# Nanobody designs against a YCII-related domain-containing protein

Target, a YCII-related domain-containing protein from Myxococcota: MMHIFECHLVAGSDPSTLLSEEALRETQAQVMTPDEARAVGFGKFSEPKDGGEVRLVAVAMRDAQWIHRVMERSPIVTSYKVHEVG

Starting nanobody, numbered sequentially along the chain: DVQLVESGGGLVQPGGSLRLSCAASGFTFSDYHMGWFRQAPGKEREFIGAIDNEGDDIYYADSEQGRFTISRDNSKNTLYLQMNSLRPEDTAVYYCAKLRRGRESQSGNPTEIYWGQGTLVTVSS

The two are predicted to dock like this:
């Protein structure tokens, strides 16, 4: 039971800063580019607008609330949505 | 009637400093993440950085420069950009931007960025 966060980022931001090292370590979240997500069979996300970037963040359901708070507080995230993947 | 009014631009020598201000009105300033962008002549708009609605989390697009500092004063509805050690390549129109509402739950659509009219910074010897 995984949640995939579809995160849209401000154009020109560095996506490697989306999650801190602490968040990655604590949640074991996997941050994927669009190409990486397609390679593992997930292609259900919107194309980026205005030169922005998209990242797909896969995380176990029990850690999703942590990621939700990160996305809410991040000033470079212009929108996000959650996909349940069973 | 969202308004973002940038000020503080001008002519400055290389190595100099400027502090830009962005006065916001027409919305609840403290609810929104805010950002700074710039556009040099003939170039695409470039992201400088962003600050969350509470002023606690700040992102800088070019972290190795360390020359710019973003801050906000929610009691004055004002966003700031402190620029130090300015270089000729920093010459641009600088734009304040209203980003996504903070603490908003997930949304299905990307947020439209609202832009100010800009303030010109010229760095010339």
């Amino acid at each position: 039971m995984m949640h995939i966060f579809e995160c849209h980022l401000v154009a020109g931001s560095d996506p490697s800063t989306l999650l801190s090292e602490e968040a990655l370590r604590e949640t074991q979240a996997q941050v994927m580019t669009p190409d990486e997500a397609r390679a593992v069979g997930f292609g259900k996300f919107s194309e980026p607008k205005d030169g922005g970037e998209v990242r797909l963040v896969a995380v176990a359901m029990r850690d999703a609330q942590w990621i939700h708070r990160v996305m809410e507080r991040s000033p470079i995230v212009t929108s996000y949505k959650v996909h349940e993947v069973g | 009637d969202v308004q973002l009014v940038e000020s503080g631009g001008g002519l400055v020598q290389p190595g100099g400093s400027l502090r830009l201000s962005c006065a916001a009105s027409g919305f609840t300033f403290s609810d929104y993440h805010m950002g700074w962008f710039r556009q040099a002549p003939g170039k695409e708009r470039e992201f400088i950085g962003a600050i969350d609605n509470e002023g606690d989390d700040i992102y800088y697009a070019d972290s190795e420069q360390g020359r710019f500092t973003i801050s906000r004063d929610n009691s004055k509805n004002t966003l700031y950009l402190q620029m130090n050690s300015l270089r000729p390549e920093d010459t641009a129109v600088y734009y304040c931007a209203k980003l996504r509402r903070g603490r908003e739950s997930q949304s299905g659509n990307p947020t439209e960025i609202y832009w100010g009219q800009g303030t010109l910074v010229t760095v010339s010897s």

All structures and binding outcomes here were estimated computationally, and none was measured.

## CDR3 along the target's strand

T111P was assessed first, and its predicted binding was on par with that of the starting design, which stayed the running best. Binder T111 had hydrogen-bonded to the backbone of target T78, whereas proline only grazed target T78 and S79. Proline has no hydroxyl or backbone NH, so the pairing at this position appeared dispensable.

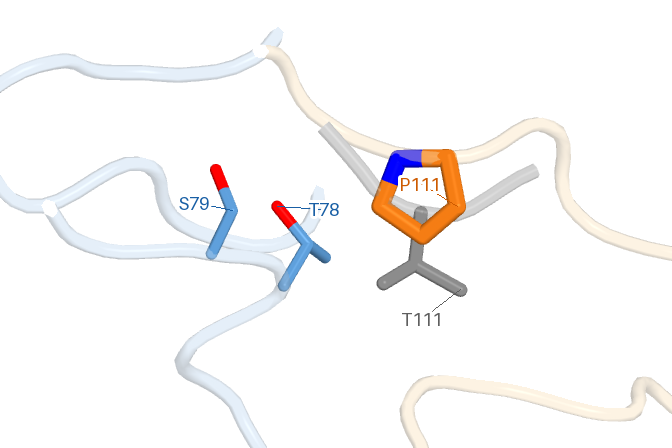
T111P beside target T78 and S79, with the old side chain gray, the new one orange and target residues blue. Only one of the repeated predictions is pictured each time, with dashes for its possible hydrogen bonds; a bond that most other predictions lack is treated as absent in the text.

In simulations of the complex, Q106K was predicted to bind less favorably than the running best. Binder Q106 had rested against target Y80 and V82 and hydrogen-bonded to the V82 backbone. Losing the glutamine amide may have mattered in this background, but the variant could not be placed reliably.

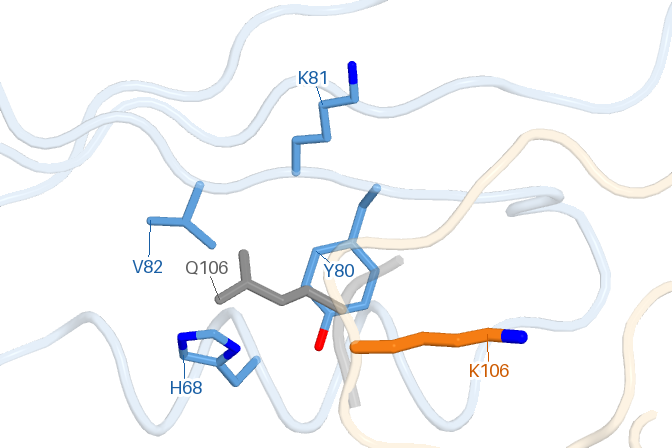
Q106K with target H68, Y80, K81 and V82.

For N109G, the predicted binding outlook was neutral, and the mutation was not kept. Binder N109 had only brushed target S79, while glycine made a backbone hydrogen bond to it. Binder P110 also gained packing against target K49, but binder T111 lost its backbone pairing with target T78, so the changes may have cancelled.

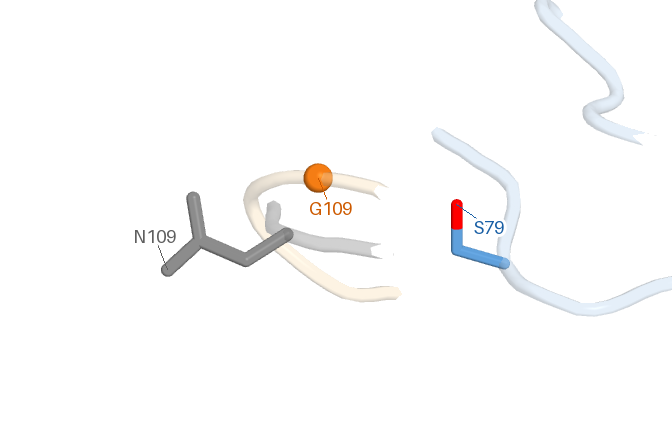
N109G beside target S79.

Scored against the target, the design with R103K, Q106W and S107H showed a large predicted loss in affinity. Previously, binder R103 had grazed target E72, binder Q106 had packed against target Y80 and V82, and binder S107 had paired backbones with that Y80. Larger rings might have crowded the strand, but no dependable pose emerged and no single mutation could be blamed.

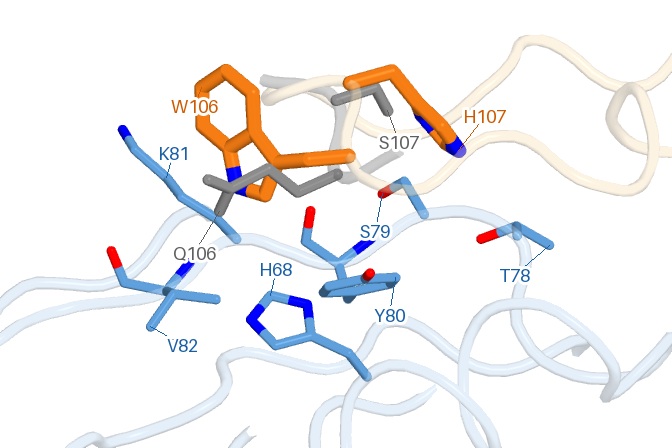
Q106W and S107H near target H68 and T78 through V82.

## CDR contacts around target E72, R73 and P75

A50I, R103D and E104K were assessed together, and predicted binding was far weaker than that of the running best. Binder A50, in CDR2, had sat against target P75. In CDR3, R103 had lightly touched target E72, and E104 target E72 and Y80. The new geometry was uncertain, leaving both the bulkier isoleucine and the charge reversals as possible causes.

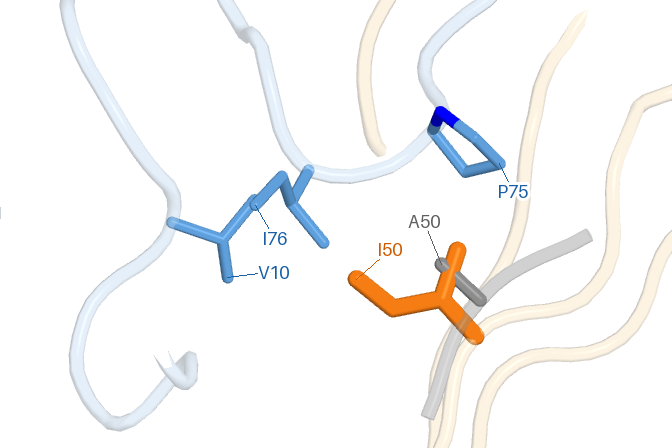
A50I with target V10, P75 and I76.

In the modelled complex, E54D bound about as favorably as the running best and was not retained. Binder E54, in CDR2, had formed a salt bridge with R73 on a target helix, while the shorter aspartate held no lasting contact. Binder P110 gained packing against target H8, so either that compensated or the bridge contributed little.

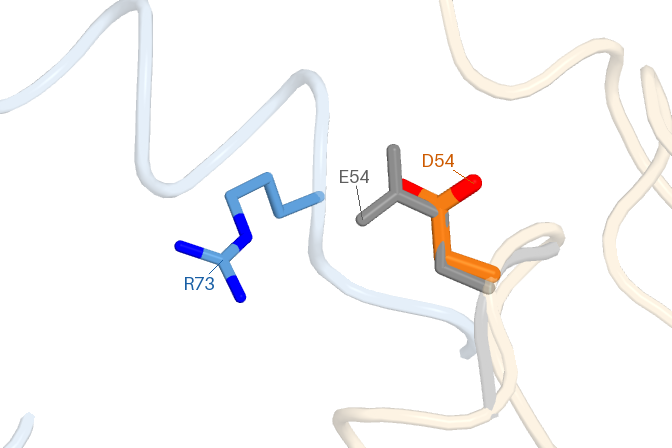
E54D beside target R73.

The predicted binding outlook for D56N was neutral, leaving the running best unchanged. Binder D56 had been salt-bridged to target R73, which the uncharged asparagine scarcely reached. Binder D52 and E54 lost their bridges to that arginine too, suggesting that this acidic cluster added little net benefit.

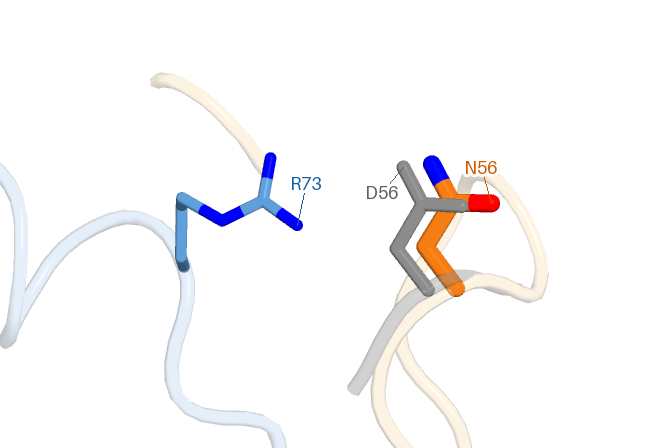
D56N beside target R73.

H33F, scored against the target, gave a predicted loss in affinity. Binder H33, in CDR1, had hydrogen-bonded to the backbone of target E72 and S74 while lying against P75. Phenylalanine keeps a ring but lacks the nitrogens for those bonds, a plausible cause, although its placement was unresolved.

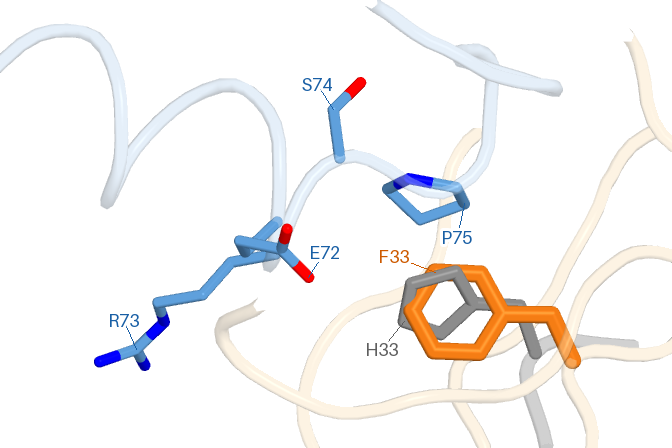
H33F with target E72, R73, S74 and P75.

When G102N was assessed, its predicted binding was weaker than that of the running best. Binder G102, in CDR3, had made only glancing contact with target E72, and the variant had no trustworthy pose. The contacts did not explain the loss.

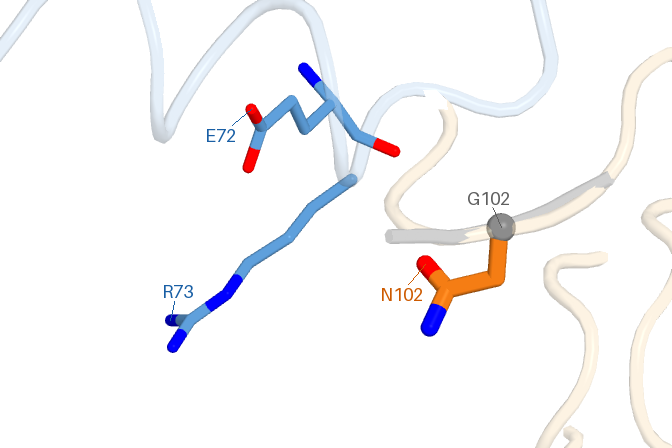
G102N near target E72 and R73.

In simulations, A50D was predicted to bind less favorably than the running best. The methyl group of binder A50 had packed against target P75, and the variant could not be positioned with confidence. Burying a charge there would probably be costly. Together with the earlier design containing A50I, this suggested a preference for a small nonpolar residue.

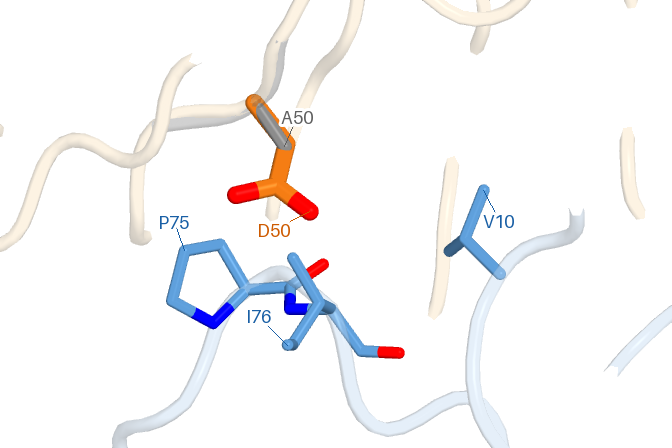
A50D laid onto the earlier design's pose, with target V10, P75 and I76.

For D57Y, the predicted binding outlook was positive, and this design became the running best. Binder position 57, in CDR2, exchanged a salt bridge with target R73 for packing against it, and binder P110 gained contact with target H8. Arginine offers a flat guanidinium group and an aliphatic stem, and covering these may have been worth more than another ion pair.

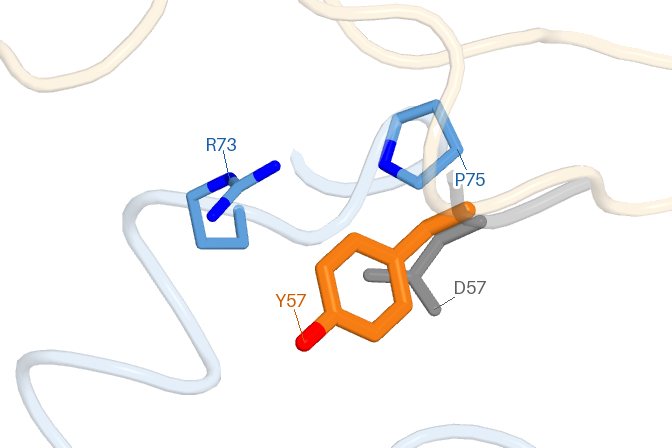
D57Y with target R73 and P75.

## The target's Y80 strand and P75 loop

Scored against the target, Q106F showed a predicted loss in affinity. In the new running best, binder Q106 only skimmed target Y80 and K81, whereas phenylalanine packed against both. The closer contact did not account for the result.

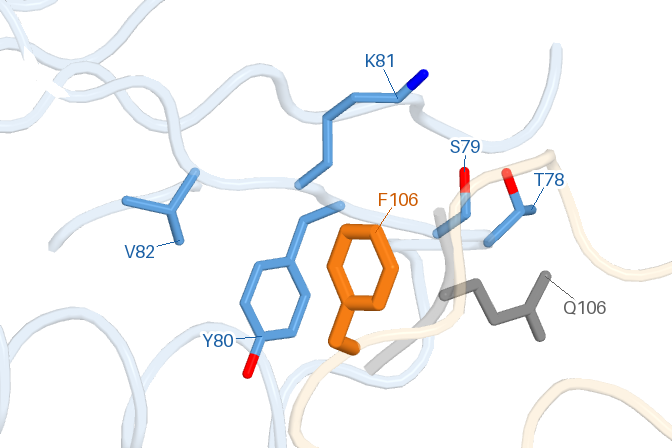
Q106F along target T78 through V82.

D52Y was assessed next, and its predicted binding was far weaker than that of the running best. Binder D52 had formed a salt bridge with target R73 and packed against P75. No reliable pose was obtained. Since that bridge had vanished harmlessly with D56N, tyrosine's bulk seemed a likelier cause than the missing charge.

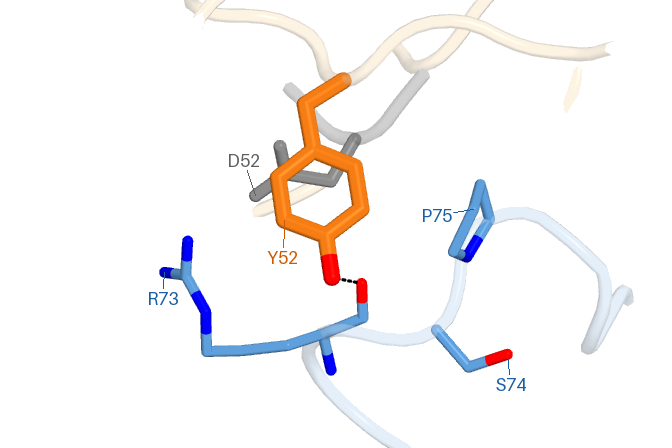
D52Y with target R73, S74 and P75.

In simulations, the design combining H33F, Y57D and S107D was predicted to bind far less favorably than the running best. Binder H33 had hydrogen-bonded to the backbone of target E72 and S74, binder Y57 had covered target R73, and binder S107 had grazed target K81. The new arrangement was uncertain. Phenylalanine at 33 and aspartate at 57 had each fared worse in single comparisons, while the share of S107D was unknown.

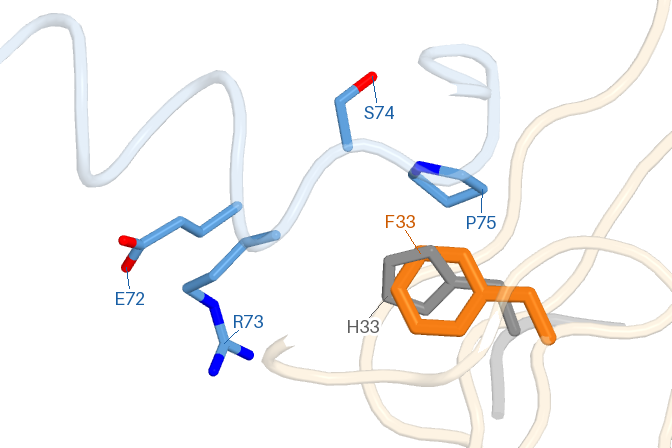
H33F beside target E72 through P75.

For D52N, G102L and S107T together, the predicted binding outlook was positive, and all were carried into the running best. Binder N52 kept the packing against target P75 without the bridge to R73. Binder L102 and T107, like their predecessors, only brushed target E72 and K81, respectively.

Elsewhere, binder R100 gained a salt bridge with target E72 and lost its hydrogen bond to the target S74 backbone, while binder R103 gained a backbone hydrogen bond to that same glutamate. A shift in CDR3 may have helped, but no mutation could be credited alone.

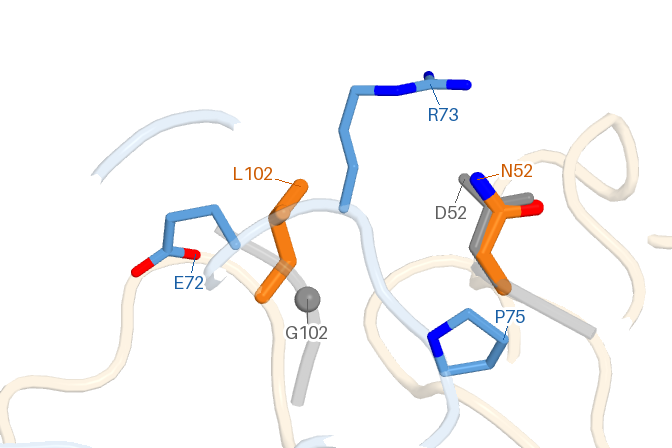
D52N and G102L with target E72, R73 and P75.

## CDR2 and CDR3 across the target's loops and strands

The design with Y59R, G108Y and N109S, scored against the target, showed a large predicted loss in affinity. Binder Y59 had packed against target S13, T17 and I76 and hydrogen-bonded to the D14 backbone. Arginine still met target T17 and I76 and bonded to the T17 backbone, but left S13 and D14.

Binder positions 108 and 109 also lost their light contacts, including those with target S46 and S79. Losses in either region could have contributed.

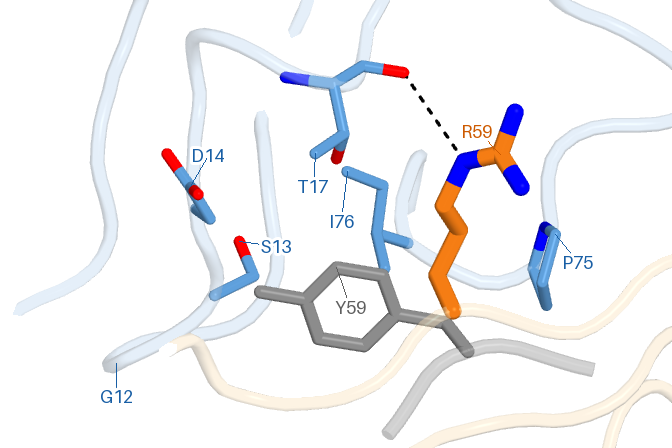
Y59R with target G12, S13, D14, T17, P75 and I76.

On assessment, the reversion T107S had predicted binding on par with that of the running best, so T107 stayed. Threonine had just reached target K81, and serine lightly touched target Y80 and K81. The extra methyl group seemed unimportant.

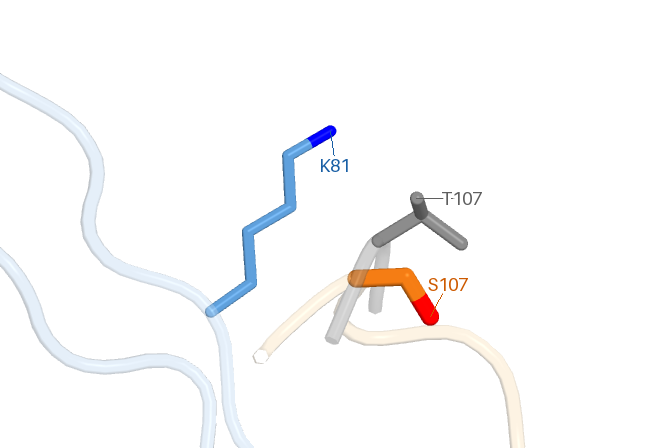
T107S beside target K81.

In the modelled complex, the design with Y57I, L102G and Q106K bound more favorably than the running best and replaced it. Binder I57 retained tyrosine's packing against target R73 and P75, though not S74. Binder G102 grazed target E72 as leucine had, and binder K106 only skimmed target Y80, where glutamine had packed.

Binder H33 gained packing against target R73, binder R100 regained its bond to the target S74 backbone, and binder T111 paired backbones with target T78. The recently gained bonds from binder R100 and R103 to target E72 disappeared. The mutations' effects could not be separated, and Q106K, unfavorable alone earlier, may simply have been tolerated here.

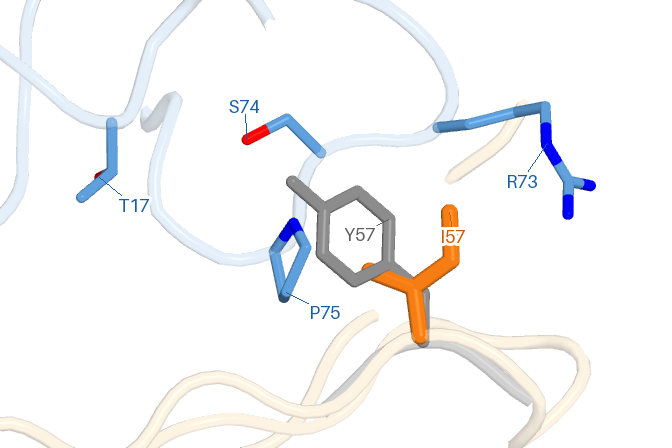
Y57I with target T17, R73, S74 and P75.

## The whole interface

The overall best design carried D52N, D57I, Q106K and S107T, and was predicted to bind far better than the start.

Its sequence: DVQLVESGGGLVQPGGSLRLSCAASGFTFSDYHMGWFRQAPGKEREFIGAINNEGDIIYYADSEQGRFTISRDNSKNTLYLQMNSLRPEDTAVYYCAKLRRGRESKTGNPTEIYWGQGTLVTVSS

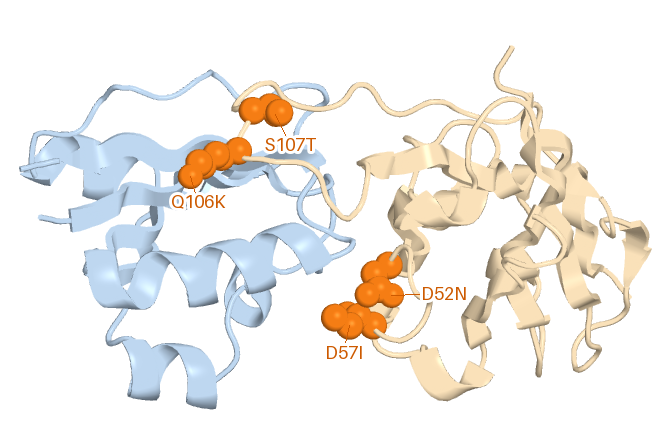
The final complex, with the target pale blue, the binder pale orange and side chains that differ from the start as orange spheres.

The predictions favored close packing around target R73 and P75. On the binder, that meant a hydrogen-bonding histidine at 33, a small alanine at 50, a compact residue such as asparagine at 52, and tyrosine or isoleucine at 57. The salt bridges from binder E54 and D56 to target R73 remained but appeared expendable.

Binder aromatics covered the target's loops: framework F37 and F47 met target V10, while binder F47 and Y59 met target S13 and I76. Binder R100 hydrogen-bonded to the backbone of target M71, E72, S74 and V77. Binder F37, F47 and R100 were never varied, so their importance was inferred from contacts alone. Along target T78 to Y80, binder G108, N109 and T111 worked mainly through backbone hydrogen bonds, with some tolerance for substitution at 109 and 111.

The predictions argued against phenylalanine at binder position 33 or 106, aspartate at 50, tyrosine at 52 and asparagine at 102. Enlarging binder A50 or replacing Y59 also looked risky, though that evidence came partly or wholly from combined mutations.